A binder for this site has to cover greasy side chains, satisfy the polar groups among them, and supply hydrogen-bond partners to the exposed edge of a β-strand. The target is a PaaI family thioesterase from Ignisphaera, and the design is an 81-residue minibinder. All structures and outcomes here are computed predictions, with no binding measurements behind them.

Target sequence: MTESQTLTESIPAAFKDSLKVKEFREDKTNNCIELVYDFSHDLLDQYGNIHGSVLALLSIIAAESIARMQIFSDEYLVAISHTINFISQPDTLGDLELRSCVIGKGGRVIHVQTAISCHGKEIANALTMFIAEQSA

Starting binder: SDDDAEEEFEEALDRLLKALFREIRRRYPPNSEEFHEEAQQLFYYKLMLRFFLRKALGLPPDDGPFRPGDTVTIDFRELIQ

Every swap is made in the binder and judged against the baseline, the best design so far.

## Round 1

Problem: What does E33L/H36V/L47H/D63L do, with three swaps in helix 2 and one in a loop?

Solution: It is predicted to be damaging, and the baseline stands. Binder E33 and H36 originally rest on target Y76, and L47 on target L57. The variant cannot be placed reliably, so contacts cannot identify a culprit.

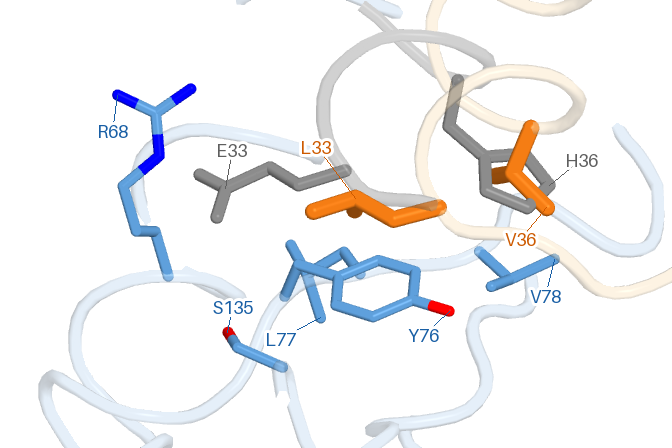
Binder swaps H36V/E33L near target Y76, V78 and S135, with old side chains gray, new ones orange and target residues blue. The close-ups each come from a single predicted structure, whose polar contacts are dashed; the text goes by what most predictions agree on, which may be fewer bonds.

## Round 2

Problem: How does Y44K, in helix 2, fare?

Solution: The modelled interface improves, and Y44K is kept. Tyrosine lies against target P12, L57, I60 and I61 and hydrogen-bonds to E64. Lysine still touches L57 and forms a salt bridge with E64, a charge pairing that plausibly outweighs the lost ring contacts.

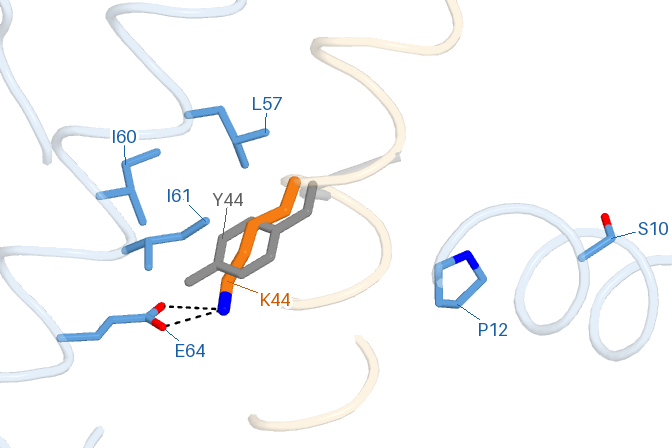
Y44K beside target L57, I60, I61 and E64.

## Round 3

Problem: What follows from L20T/D70A/I74T/F76Q, spanning helix 1, the strand and helix 3?

Solution: This is a poorer predicted binder and is dropped. Backbone bonds at binder positions 70, 74 and 76 survive, but position 74 stops packing on target H82, and 76 loses target A79, S81 and H82. Reduced nonpolar cover is a likely cost, though no swap is isolated.

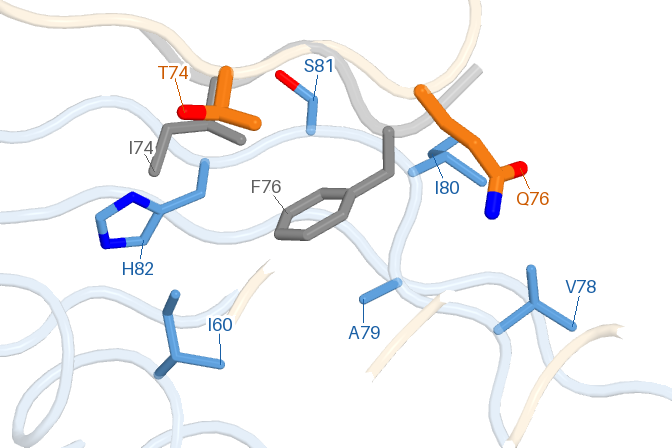
F76Q/I74T along target V78 to H82.

## Round 4

Problem: Does M48L, in helix 2, matter?

Solution: It is predicted to be tolerated, leaving the baseline unchanged. Leucine retains methionine's contacts with target F15, V54 and L57 and adds S53. Either nonpolar chain apparently suits this patch.

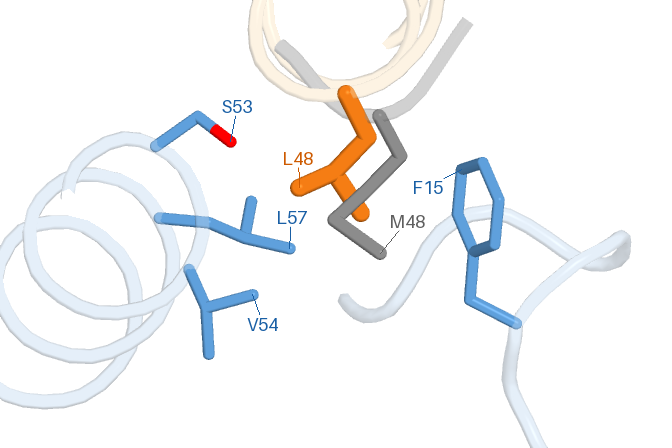
M48L among target F15, S53, V54 and L57.

## Round 5

Problem: What does D70G do in the strand?

Solution: It is predicted to be advantageous and joins the baseline. Both residues pair with target F86 through the backbone, so local contacts do not explain the gain. Glycine may let the chain settle differently, as binder F51 now reaches target L44 and D45.

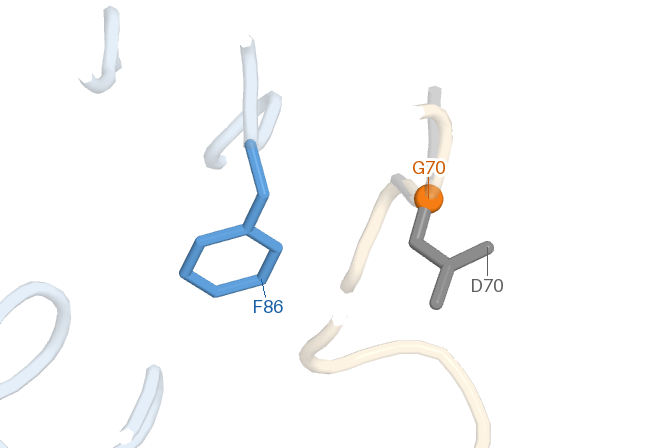
D70G opposite target F86.

## Round 6

Problem: How does helix 2 take Q41E/Y45L?

Solution: The modelled interface holds roughly level, and the baseline stays. Binder Q41 only grazes the target, while Y45 rests on target P12 and F15. Neither replacement makes lasting contact, suggesting those interactions are dispensable.

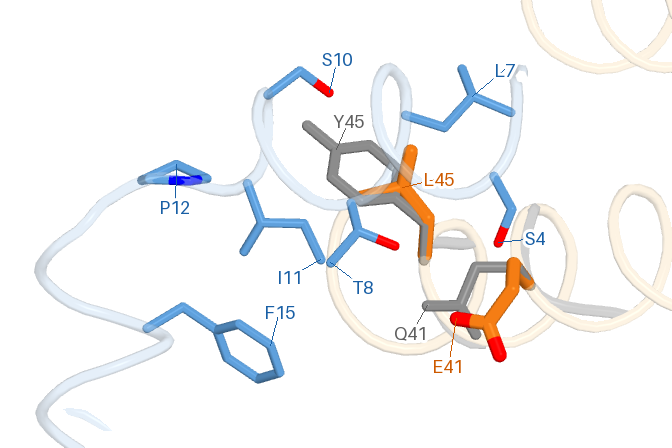
Y45L/Q41E near target S10, P12 and F15.

## Round 7

Problem: What comes of E33R/Q40V/F52L, all in helix 2?

Solution: A better predicted binder results, and all three carry forward. Binder R33 preserves contacts with target Y76 and S135 and adds a hydrogen bond to the E75 backbone, a natural role for a long donor. V40 gives up glutamine's bond to target A79, while L52 still meets target F15. Individual contributions are unresolved.

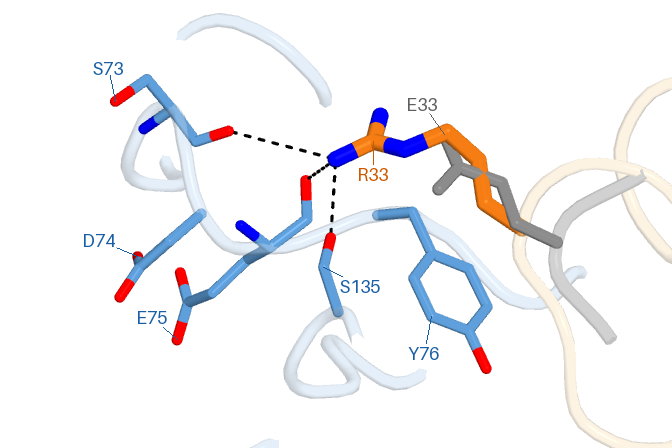
E33R beside target E75, Y76 and S135.

## Round 8

Problem: What is the effect of F43V/R54F in helix 2?

Solution: The modelled interface improves, so both are retained. Binder position 43 brushes target I60 before and after. R54 has no lasting partner, whereas F54 lies against target D45, Q46 and H51. The ring's broad face may help, but it is not tested alone.

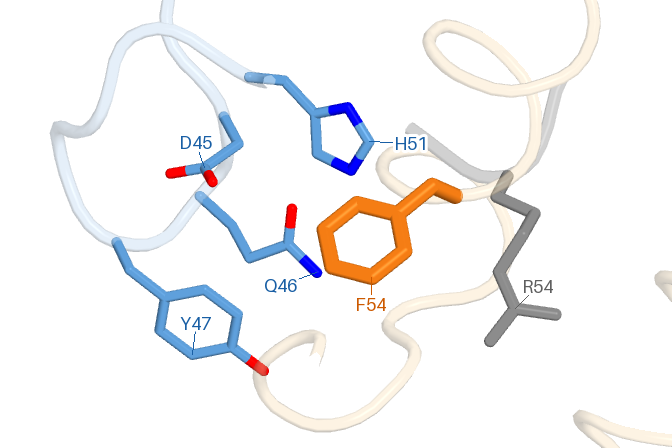
R54F near target D45, Q46 and H51.

## Round 9

Problem: How does the loop swap P60I fare?

Solution: The modelled interface deteriorates, and proline stays. Isoleucine makes fuller contact with target Y47, so contacts do not explain the result. Proline's rigidity may help shape the loop.

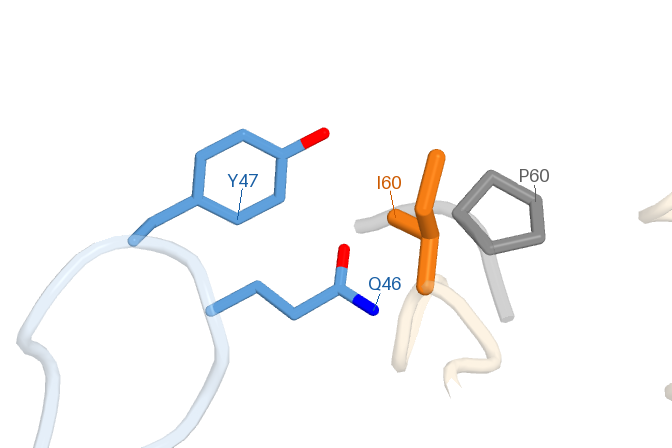
P60I near target Q46 and Y47.

## Round 10

Problem: What does F21M/N31D/D63L do, in helix 1 and two loops?

Solution: The set is predicted to be advantageous and is adopted. Binder positions 21 and 63 lack stable target contacts before and after, and 31 keeps its backbone bond to target Y76. The effect may be indirect: binder R33 gains a bond to the backbone of target S73.

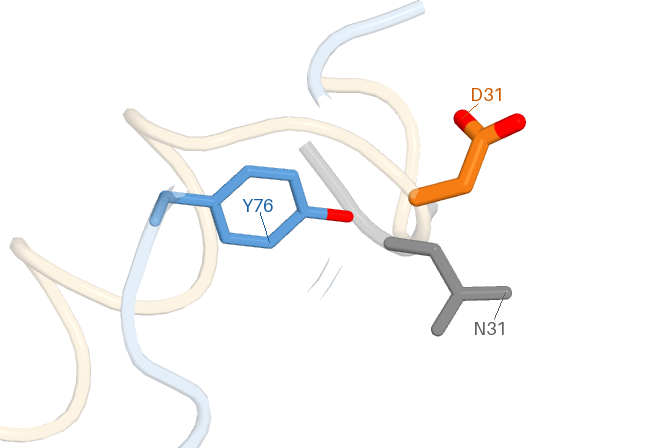
N31D beside target Y76.

## Round 11

Problem: What happens with V40L/F66S, in helix 2 and a loop?

Solution: Predicted binding is poorer, and both are discarded. Binder F66 covers target G52, S53 and F86, while serine reaches only F86. L40 brings a greasy chain against charged target E64. Either change could be responsible.

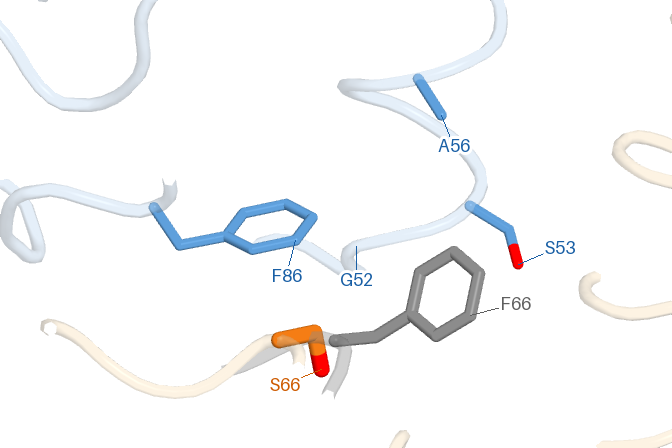
F66S near target G52, S53 and F86.

## Round 12

Problem: What does F51A do in helix 2?

Solution: It is predicted to be tolerated, with no change of baseline. Alanine loses target F15, L43 and V54 but keeps H51 and adds a backbone hydrogen bond to it. That bond may offset the missing ring.

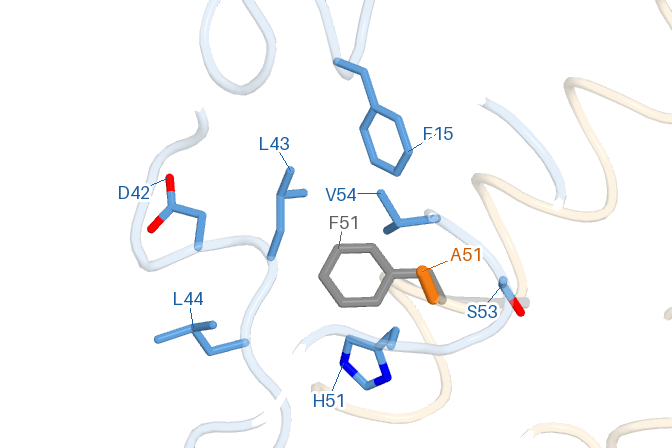
F51A near target F15, L43, H51 and V54.

## Round 13

Problem: How does Y45F/L52V/P60K/F76L fare, across helix 2, a loop and helix 3?

Solution: It is predicted to be damaging and is set aside. Binder position 45 loses target P12 and position 76 loses target S81, although V52 meets target F15 more fully. The lost proline or the smaller residue at 76 could contribute, echoing rounds 9 and 3.

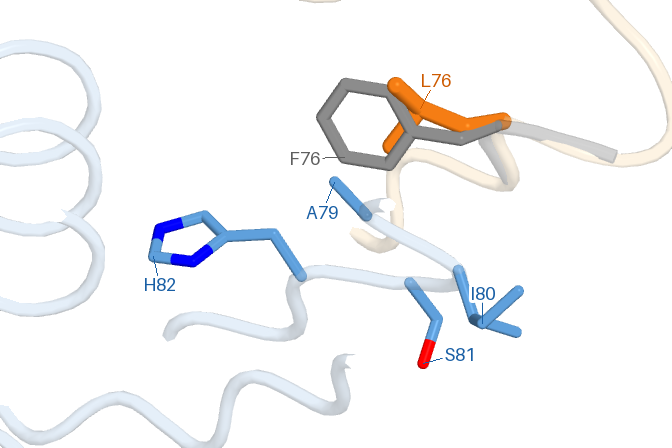
F76L along target A79 to H82.

## Round 14

Problem: What follows from R50T/F51A/G58Q/G64S, in helix 2 and the next loop?

Solution: The modelled interface improves, and all four enter the baseline. Binder T50 packs on target S53 where arginine made a hydrogen bond, and the backbones of binder L47 and A51 now bond to that serine. Binder Q58 gains a backbone bond to target Q46, and S64 bonds to target H51. Smaller side chains may let this polar network form; F51A alone makes little difference.

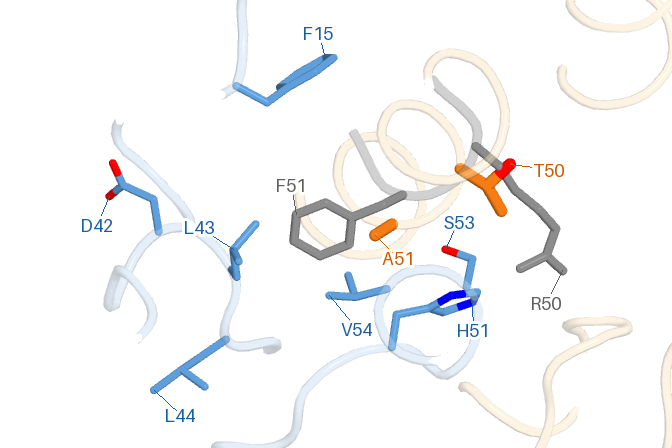
F51A/R50T near target H51 and S53.

## Round 15

Problem: What does V40Y do in helix 2?

Solution: The variant is a poorer predicted binder, so valine remains. Tyrosine fills out valine's glancing contacts with target I60, E64 and A79 and hydrogen-bonds to E64. However, binder K44 loses its salt bridge, suggesting competition for that glutamate.

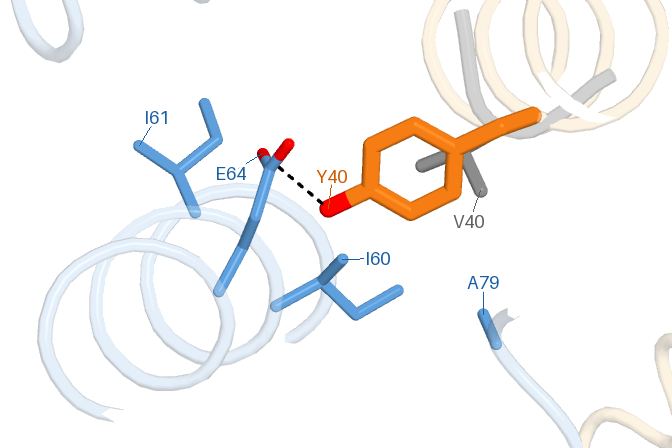
V40Y among target I60, E64 and A79.

## Round 16

Problem: How does H36K, in helix 2, fare?

Solution: The modelled interface deteriorates, and histidine stays. Lysine keeps target V78, gains a salt bridge with E133, and trades packing on Y76 for a hydrogen bond. Binder D31 and R33 lose bonds to target Y76 and E75, so histidine's ring may help organize this corner.

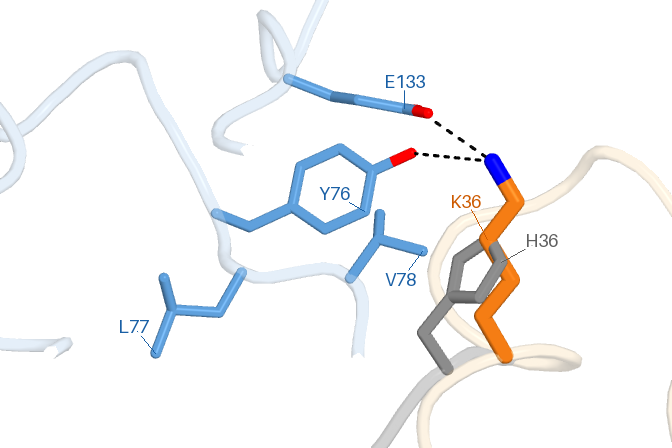
H36K near target Y76, V78 and E133.

## What the predictions favor

The best design is the round 14 baseline, a far better predicted binder than the start, with a confidently modelled interface.

Final binder: SDDDAEEEFEEALDRLLKALMREIRRRYPPDSREFHEEAVQLVKYKLMLTALLFKALQLPPDLSPFRPGGTVTIDFRELIQ

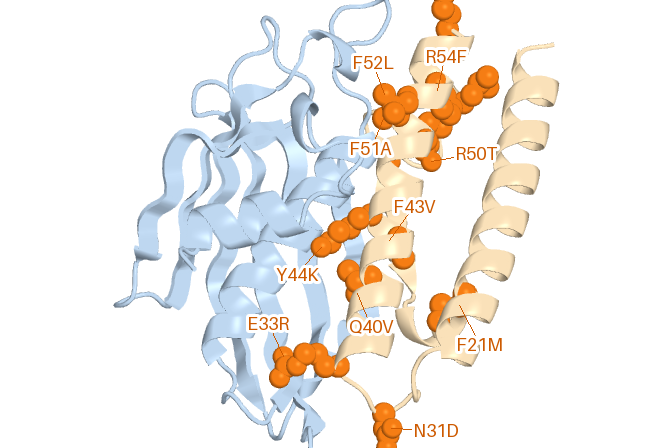
The final complex, with the target pale blue, the binder pale orange and changed side chains as orange spheres.

The predictions favor backbone pairing between binder positions 69 to 76 and target I80 to F86, with glycine preferred over aspartate at 70. The best design flanks this seam with nonpolar binder F66, I74 and F76; sets that shrink them fare worse.

In binder helix 2, they favor lysine at 44 for target E64, a small neighbor at 40, methionine or leucine at 48 for target F15 and L57, and histidine at 36 for target Y76. Evidence from grouped swaps also supports arginine at 33, an aromatic ring at 54, and small residues at 50, 51 and 64 around target H51 and S53.

They disfavor bulk at binder position 40, lysine at 36 and replacing P60. On this target, an added contact appears to help only when it preserves the neighboring interactions and the binder's shape.